# Fitting a minibinder to the sheet edge of a fungal SCP domain

A histidine sits on a helix beside an exposed beta strand, its ring available for hydrogen bonding. It marks our site on the target, an SCP domain-containing protein from the Leotiomyceta fungi.

Target sequence: MSDLNPHQASALQMHNDARRAISAQTGHSRPDLAWDRGLEASAQRWADHLAQIEGFDHSGTPDVGENLYVIFPANIATVMAATQGWLDEAQYYHGQPVDGDFAQYGHYTQIIWPATTLVGIGAANTANGDRRIYVAQYSAAGNVAGASAY

Starting 66-residue minibinder: MKKELDRFFKEIERYENYAVALSRENGLYVVRLASKSGNGMLVKSEDFDIIYKIFLELKEKVAKLQ

Predicted complex (target, then binder):
């Protein structure tokens, strides 16, 4: 059931380490995320699409949170690097209600969102190799306006 | 814009349902897009011209969604 490759396993661990840390810091417990193959497949399809069209659009998948990571050039990013890029936004988040400033911290708040229980991540390179794209999808969707991710 | 970004670390453009931010982080230029629906995008490169072009493209795209 959980036959994650080492990179997927590491990315999941990074998510859950961050969730455990903030649970301890805030006193508000939240579950570890489980890897979901449905979300992975959905995220993979979107990553493939973005690579094909060289686009920067969210999928619009209903009721799913979505983090995107794109890096130029393609050859310097792993899924762990993408995950760390999202987690580095912790420096901009201090428990405030999610609102108009979410551009700086919204990837982090999705990762730690208390009601979120599932994650899946897909990846694709463009055919010309100029960029690599990671798509992570989360259920339940986080970042509810006016609520805190702590 | 590059000199200002290197000096100030970030530029944020806010719209009704979106925000687009440009910053410099850990030696990389970074664009962030976020929406009130909670979806976000992070784009990174060592190349300022690439990142600035993407910043402008995302601003134009978001402006059309108003």
């Amino acid at each position: 059931m959980s036959d994650l490759n080492p990179h997927q396993a590491s990315a999941l661990q990074m998510h859950n380490d961050a969730r455990r840390a903030i649970s301890a810091q805030t006193g508000h417990s939240r579950p570890d995320l489980a890897w979901d193959r449905g979300l992975e497949a959905s995220a993979q399809r979107w990553a493939d699409h973005l690579a094909q069209i060289e686009g920067f659009d969210h999928s619009g998948t209903p009721d799913v949170g979505e983090n995107l990571y794109v890096i130029f050039p393609a050859n310097i990013a792993t899924v762990m690097a993408a995950t760390q890029g999202w987690l580095d936004e912790a420096q901009y988040y201090h428990g405030q209600p999610v609102d108009g400033d979410f551009a700086q911290y919204g990837h982090y708040t999705q990762i730690i969102w208390p009601a979120t229980t599932l994650v899946g991540i897909g990846a694709a390179n463009t055919a010309n190799g100029d960029r690599r794209i990671y798509v992570a999808q989360y259920s339940a969707a986080g970042n509810v306006a006016g609520a805190s991710a702590y | 814009m590059k000199k200002e970004l290197d000096r100030f670390f970030k530029e944020i453009e806010r719209y009704e349902n979106y925000a687009v931010a440009l910053s410099r982080e850990n030696g990389l230029y970074v664009v962030r897009l976020a929406s009130k629906s909670g979806n976000g995008m992070l784009v990174k490169s060592e190349d300022f011209d690439i990142i600035y072009k993407i910043f402008l493209e995302l601003k134009e795209k978001v402006a059309k969604l108003q």

That histidine is target His107. It hydrogen-bonds to the backbone of the binder's fourth strand, residues 38 to 45, which pairs with the target strand running from Glu66 to Phe72. The binder's second helix rests against target Phe56 and Phe72.

All structures and binding effects here are model predictions, and experiments might show something different. Every replacement is made in the binder, and each mutant is compared with the parent sequence, meaning the best design so far.

## Mutant 1

Problem: What happens when we change Ile12 to Leu in the first strand and Lys44 to Ala in the fourth?

Solution: Predicted affinity is about the same, so the parent sequence stays. Leu12 still meets target Gln104. Ala44 gives up target Tyr69 but keeps Ile71 and the strand pairing, which needs only backbone atoms.

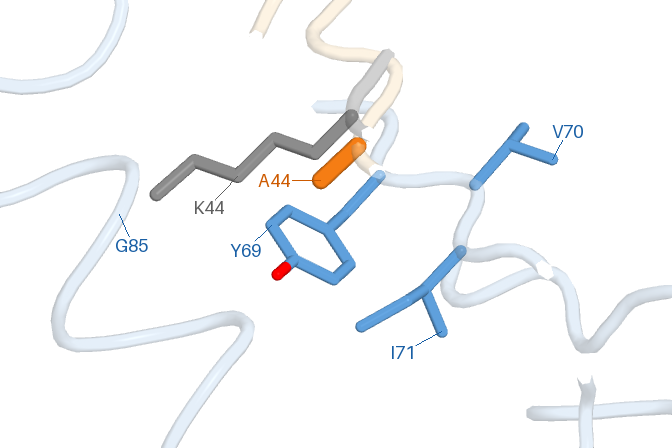
Lys44 to Ala beside target Tyr69, Val70 and Ile71, with the old side chain gray, the new one orange and target residues blue. These views use one predicted model apiece and draw its polar contacts as dashes; some don't hold up in repeat predictions, and the text doesn't count them.

## Mutant 2

Problem: How does the binder respond to Lys36 to Phe in a loop and Lys61 to Arg in the second helix?

Solution: Predicted binding hardly changes, and neither is kept. Phe36 reaches beyond target Phe102 to Val98, Asp99 and Ala145, while Arg61 preserves the salt bridge to target Asp57. Broader contact alone need not bring a gain.

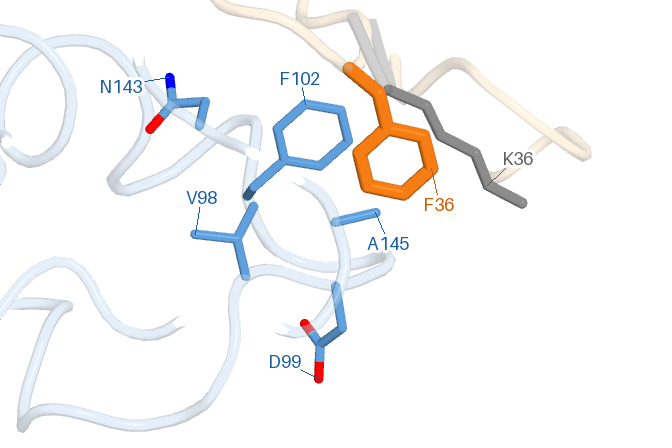
Lys36 to Phe near target Val98, Asp99, Phe102 and Ala145.

## Mutant 3

Problem: What do you expect from Asn39 to Lys and Lys44 to Leu in the fourth strand, with Phe55 to Tyr in the second helix?

Solution: Predicted affinity increases greatly, and this becomes the parent sequence. Residue 39 stays against target His58 and Glu66, moving its hydrogen bond from the backbone of Glu66 to that of Thr61. Leu44 offers target Tyr69 and Ile71 an uncharged side chain, plausibly a better match for their nonpolar surfaces. Tyr55 makes no lasting target contact. We cannot divide the credit among the three.

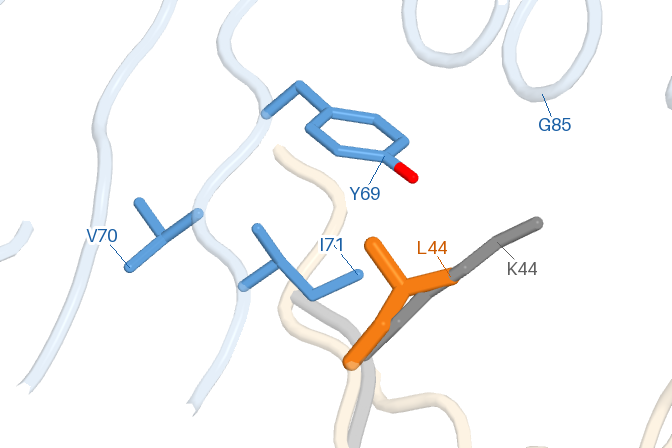
Lys44 to Leu beside target Tyr69, Val70 and Ile71.

## Mutant 4

Problem: The fourth strand has two glycines. What if we change Gly38 to Thr and Gly40 to Ser?

Solution: Predicted binding is weaker, so the glycines stay. Thr38 touches target Gly142 and Asn143 but loses the backbone hydrogen bond to Asn143. Ser40 adds packing and a hydrogen bond at target His107. Perhaps the added side chains strain a backbone shape that glycine adopts easily.

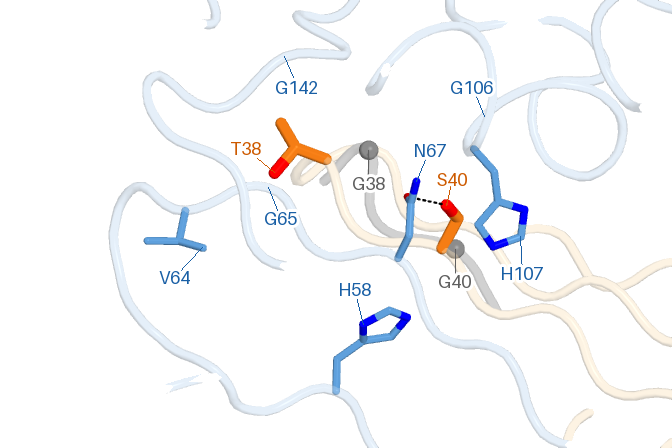
Gly40 to Ser and Gly38 to Thr near target His58, His107 and Gly142.

## Mutant 5

Problem: Take Leu28 to Phe and Arg32 to Tyr in the third strand, plus Leu42 to Ser in the fourth. What follows?

Solution: The calculation strongly disfavors this mutant, and it is dropped. No reliable complex emerges, so we must reason from the parent sequence. There Arg32 forms a salt bridge with target Glu89, and Leu42 nestles among target Tyr69, Gly85, Trp86 and His107. Tyrosine lacks the charge for the first role, and serine the nonpolar bulk for the second.

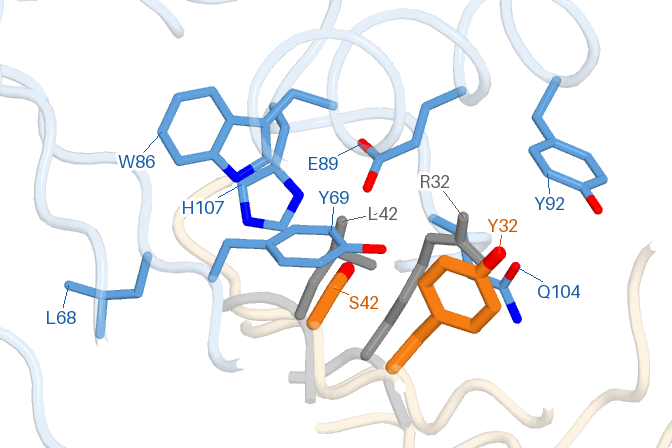
Leu42 to Ser and Arg32 to Tyr with target Tyr69, Trp86, Glu89 and His107.

## Mutant 6

Problem: How do Arg32 to Gln and Ser35 to Val, both in the third strand, fare alongside Lys39 to Tyr?

Solution: They are predicted to impair binding severely and are discarded. The binder's placement becomes uncertain. Glutamine cannot keep the salt bridge to target Glu89, and tyrosine might crowd target His58 and Glu66, but neither explanation is tested alone.

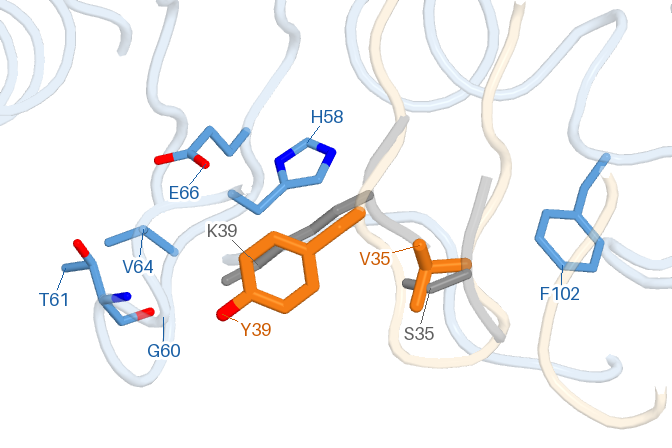
Lys39 to Tyr and Ser35 to Val, laid onto the parent sequence's pose, near target His58, Thr61, Glu66 and Phe102.

## Mutant 7

Problem: What about Ser35 to Pro, with Gly40 to Arg and Val43 to Arg in the fourth strand?

Solution: Predicted affinity decreases sharply, and the parent sequence stands. With no dependable bound structure, we can only infer why. Proline tends to disrupt strands, Arg40 would need room where glycine approaches target His58 and His107, and Arg43 would bring charge to target Phe56, Val70 and Phe72.

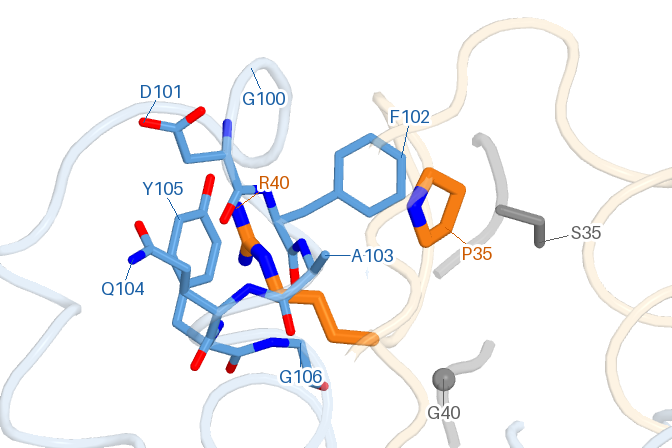
Gly40 to Arg and Ser35 to Pro, superimposed on the parent sequence's pose, with target Gly100 through Gly106.

## Mutant 8

Problem: Suppose we combine Ser35 to Leu, Val43 to Ala and, in the following loop, Glu46 to Trp. Which way does it go?

Solution: The combination is computed to be very unfavorable and is not kept. Leu35 gains target His58, and Trp46 gains target Ile76. However, Ala43 only grazes target Val70, where valine also covers Phe56 and Phe72, and binder Leu42 loses target Trp86 and His107. The new contacts apparently cannot offset a loosened center.

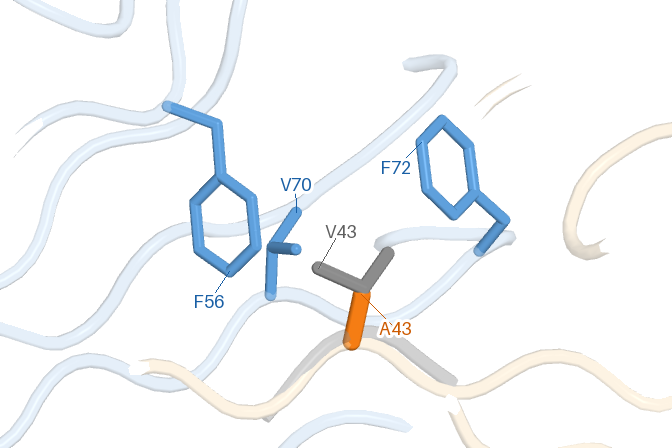
Val43 to Ala facing target Phe56, Val70 and Phe72.

## Mutant 9

Problem: Met41 to Leu and Leu42 to Phe keep the middle of the fourth strand hydrophobic. What is their effect?

Solution: Predicted binding is much weaker, so both are dropped. The binder cannot be placed with confidence. Phenylalanine may overfill the space beside target Tyr69 and Trp86, or branched leucine may fit target Phe56 and Leu68 less well than flexible methionine.

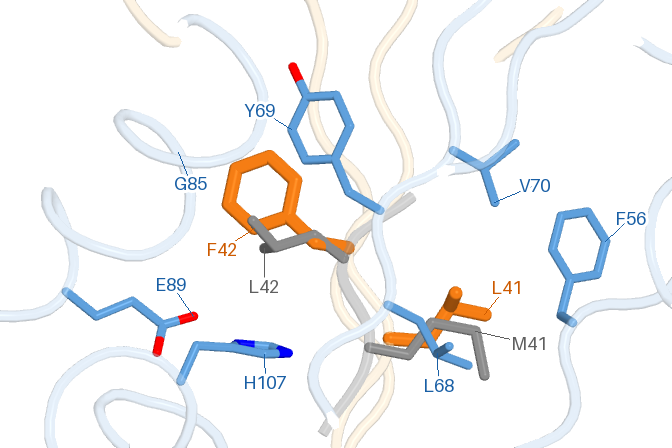
Leu42 to Phe and Met41 to Leu with target Phe56, Leu68, Tyr69 and His107.

## Mutant 10

Problem: What comes of pairing Leu28 to Phe with Ile54 to Val in the second helix?

Solution: The pair is predicted to improve binding and enters the parent sequence. Phe28 reaches target Ile71 and Ile76, where leucine has no lasting contact, while the smaller Val54 retains target Phe56 and Phe72. The ring's new nonpolar packing is a plausible cause, though Val54 may contribute. Notice that Phe28 also appears in mutant 5, with different partners.

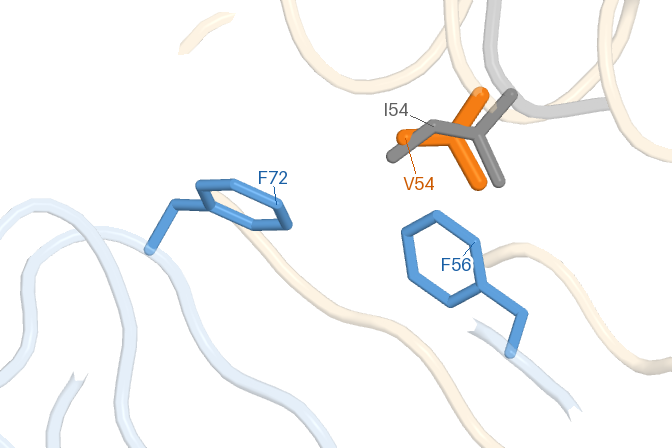
Ile54 to Val beside target Phe56 and Phe72.

## Mutant 11

Problem: Where do Phe28 to Val, Leu42 to Asn and Lys61 to Arg take us?

Solution: Predicted affinity decreases greatly, and none is carried forward. Val28 no longer reaches target Ile71 and Ile76. Polar Asn42 keeps the strand pairing but loses target Gly85, and the whole binder shifts. Since Arg61 retains its salt bridge, lost hydrophobic packing is the likelier cause.

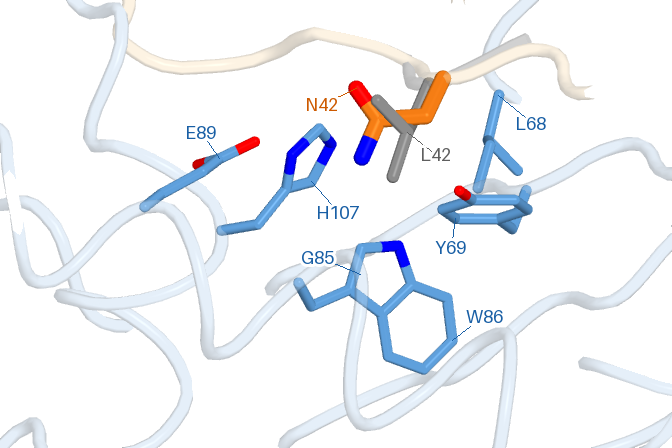
Leu42 to Asn among target Tyr69, Gly85, Trp86 and His107.

## Mutant 12

Problem: How would you judge Ala19 to Gln in the second strand, with the loop replacements Tyr15 to Phe and Glu46 to Pro?

Solution: The computed effect is roughly neutral, leaving the parent sequence in place. Alanine merely brushes target Ala103, whereas Gln19 lies against Asp101 and Ala103 and hydrogen-bonds to the Gly100 backbone. Phe15 and Pro46 have little or no target contact. The contacts do not explain the lack of gain.

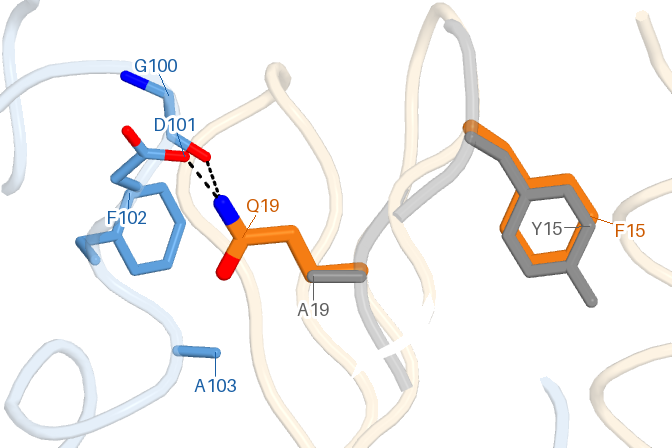
Ala19 to Gln and Tyr15 to Phe with target Gly100 through Ala103.

## Mutant 13

Problem: What results from Lys10 to Ile in a loop, plus Met41 to Phe and Val43 to Ile in the fourth strand?

Solution: The calculation disfavors them, and they are set aside. Ile10 loses a faint contact with target Gln104, and Ile43 keeps valine's partners. Phe41 adds target Asp57 and His58 but loses its backbone hydrogen bond to target His107, suggesting that extra bulk disturbs how the strand sits.

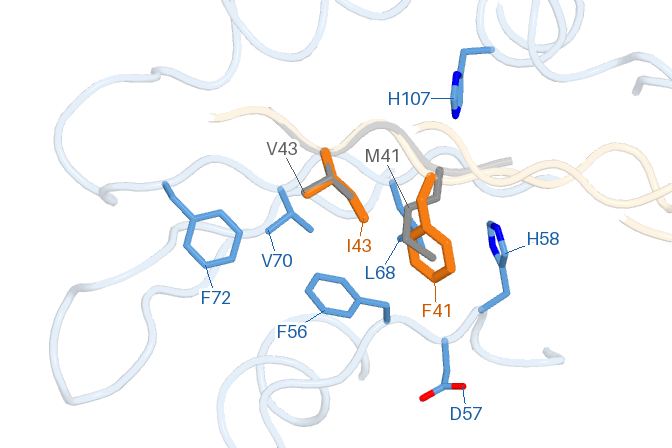
Met41 to Phe and Val43 to Ile near target Phe56, His58, Leu68, Val70 and Phe72.

## Mutant 14

Problem: Consider Lys39 to Gln, Leu42 to Gln and, in the second helix, Leu58 to Val. What is your guess?

Solution: Predicted binding is far weaker, and the parent sequence remains. Gln39 keeps lysine's contacts, but the shorter Val58 loses target Phe56. Gln42 trades packing against target Tyr69 and Gly85 for hydrogen bonds to Gly85 and Glu89 and contact with His107. Those bonds may not repay the cost of taking an amide out of water.

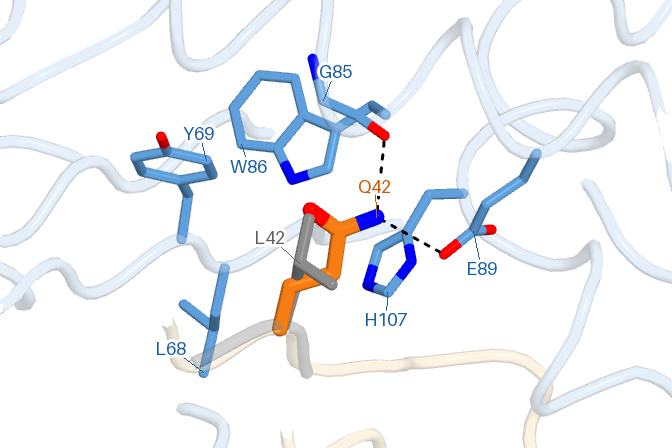
Leu42 to Gln among target Tyr69, Gly85, Glu89 and His107.

## Mutant 15

Problem: What do Gly40 to Ile and Ser45 to Thr in the fourth strand do together with Glu57 to Trp in the second helix?

Solution: They are computed to be highly unfavorable and go no further. Thr45 and Trp57 keep their respective target partners, Phe72 and Phe56. Ile40 presses against target Phe102, Gly106 and His107, while binder Gly38 and Lys39 lose hydrogen bonds to target Asn143 and Val64. The new side chain may wedge this end of the strand away.

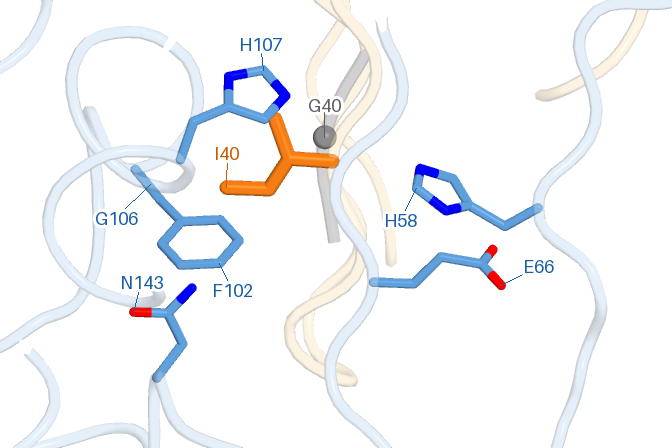
Gly40 to Ile beside target His58, Phe102, Gly106 and His107.

## Mutant 16

Problem: How does Gly40 to Ser behave when its companions are Lys10 to Gln and Lys61 to Tyr?

Solution: Predicted affinity decreases, so we keep the parent sequence. Ser40 again contacts target His107, and Gln10 changes little. Tyr61 forfeits the salt bridge to target Asp57. Crowding at position 40, the lost charge pair, or both could be responsible.

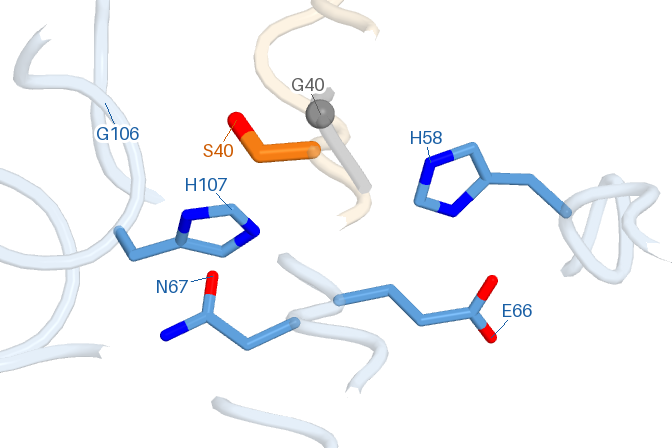
Gly40 to Ser near target His58, Glu66 and His107.

## Mutant 17

Problem: Ala19 to Gln and Glu46 to Pro return, now with Phe8 to Gly in a loop. What happens?

Solution: This mutant is favored by the calculation and becomes the parent sequence. Gln19 hydrogen-bonds to the backbones of target Gly100 and Ala103 and lies against Asp101 and Phe102. Binder Lys10 gains a hydrogen bond to target Tyr92, although binder Leu44 loses target Ile71.

Compared with mutant 12, this one has Gly8 and retains Tyr15. Neither holds a target contact, so the difference is probably indirect, perhaps a more flexible loop letting Lys10 settle.

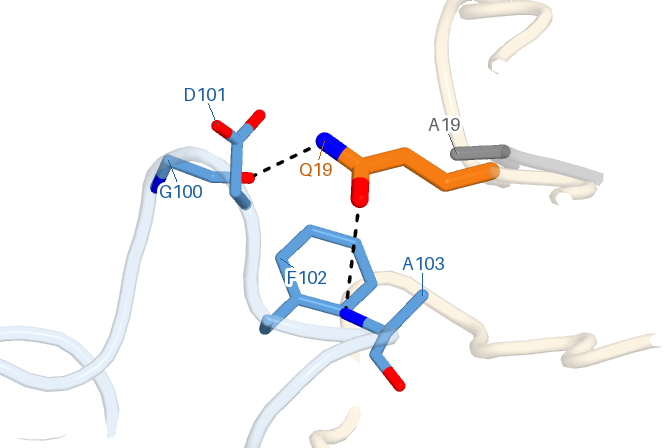
Ala19 to Gln beside target Gly100, Asp101, Phe102 and Ala103.

## Mutant 18

Problem: What should we expect from Gln19 to Met, Lys39 to His and Leu58 to Glu?

Solution: Together they are predicted to impair binding greatly, and none is retained. Met19 cannot make glutamine's hydrogen bonds, and His39 loses contact with target Glu66. Glu58 puts a charge against target Phe56, probably a poor match for that ring, while binder Val54 and Glu57 lose target Phe72 and Phe56, respectively.

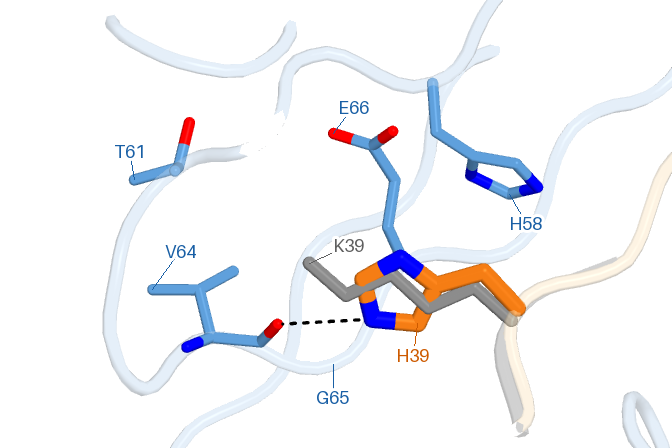
Lys39 to His near target His58, Val64 and Glu66.

## Mutant 19

Problem: Phe28 to Leu, Leu44 to Ala and Glu57 to Asp each make a side chain smaller. How does the binder fare?

Solution: Predicted binding is weaker, and the parent sequence holds. Leu28 loses target Ile76 and only skims Ile71, Ala44 loses target Tyr69, and binder Asp57 falls short of target Phe56. The strand pairing at position 44 survives, so reduced side-chain packing is the likely cost.

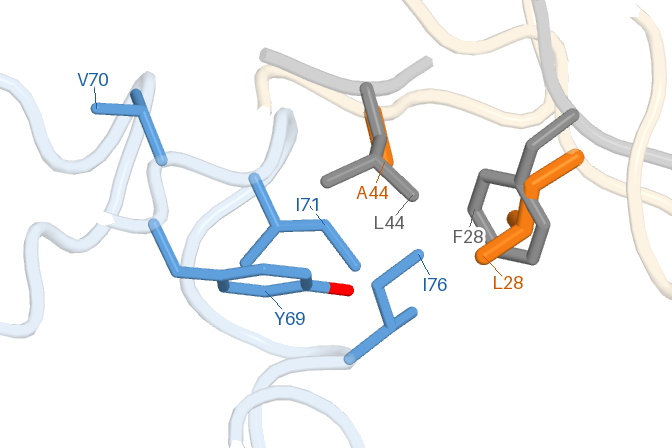
Leu44 to Ala and Phe28 to Leu with target Tyr69, Ile71 and Ile76.

## What this target wants from a binder

The best design is mutant 17, with a confidently modelled interface and far stronger predicted binding than the start. It carries Phe8 to Gly, Ala19 to Gln, Leu28 to Phe, Asn39 to Lys, Lys44 to Leu, Glu46 to Pro, Ile54 to Val and Phe55 to Tyr.

Final sequence: MKKELDRGFKEIERYENYQVALSRENGFYVVRLASKSGKGMLVLSPDFDIIYKVYLELKEKVAKLQ

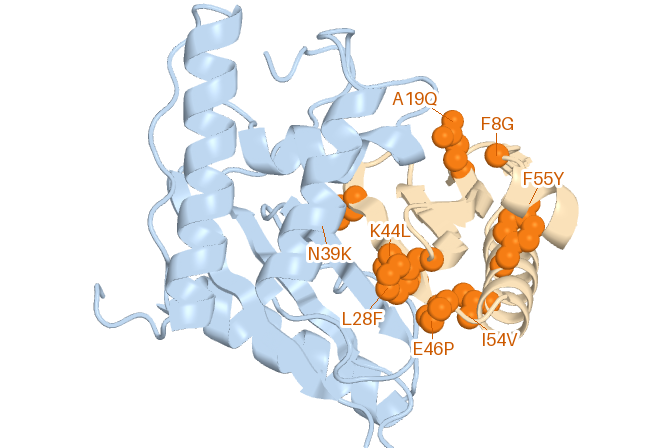
The final complex, with the target pale blue, the binder pale orange and side chains that differ from the start as orange spheres.

Because replacements always come in groups, the preferences at single positions are inferences. Above all, the predictions favor a binder strand paired with target Leu68, Val70 and Phe72. That strand does best with glycine at 40 beside the target histidines, flexible methionine at 41, leucine at 42 against target Tyr69 and Trp86, and compact valine at 43 against target Phe56 and Phe72.

Around this core, the predictions favor nonpolar side chains: Phe28 and Leu44 over target Tyr69, Ile71 and Ile76, and Val54 and Leu58 over target Phe56. Polar contacts complete the interface. Binder Gln19 and Lys39 hydrogen-bond to the target backbone, while positive charges at binder positions 32 and 61 pair with target Glu89 and Asp57.

The predictions disfavor mutants that add a side chain at 40, put a polar or aromatic residue at 42, resize 43, remove the charge at 32, or bring charge to 43 or 58. Extra contacts tend not to pay when the central strand loses its fit.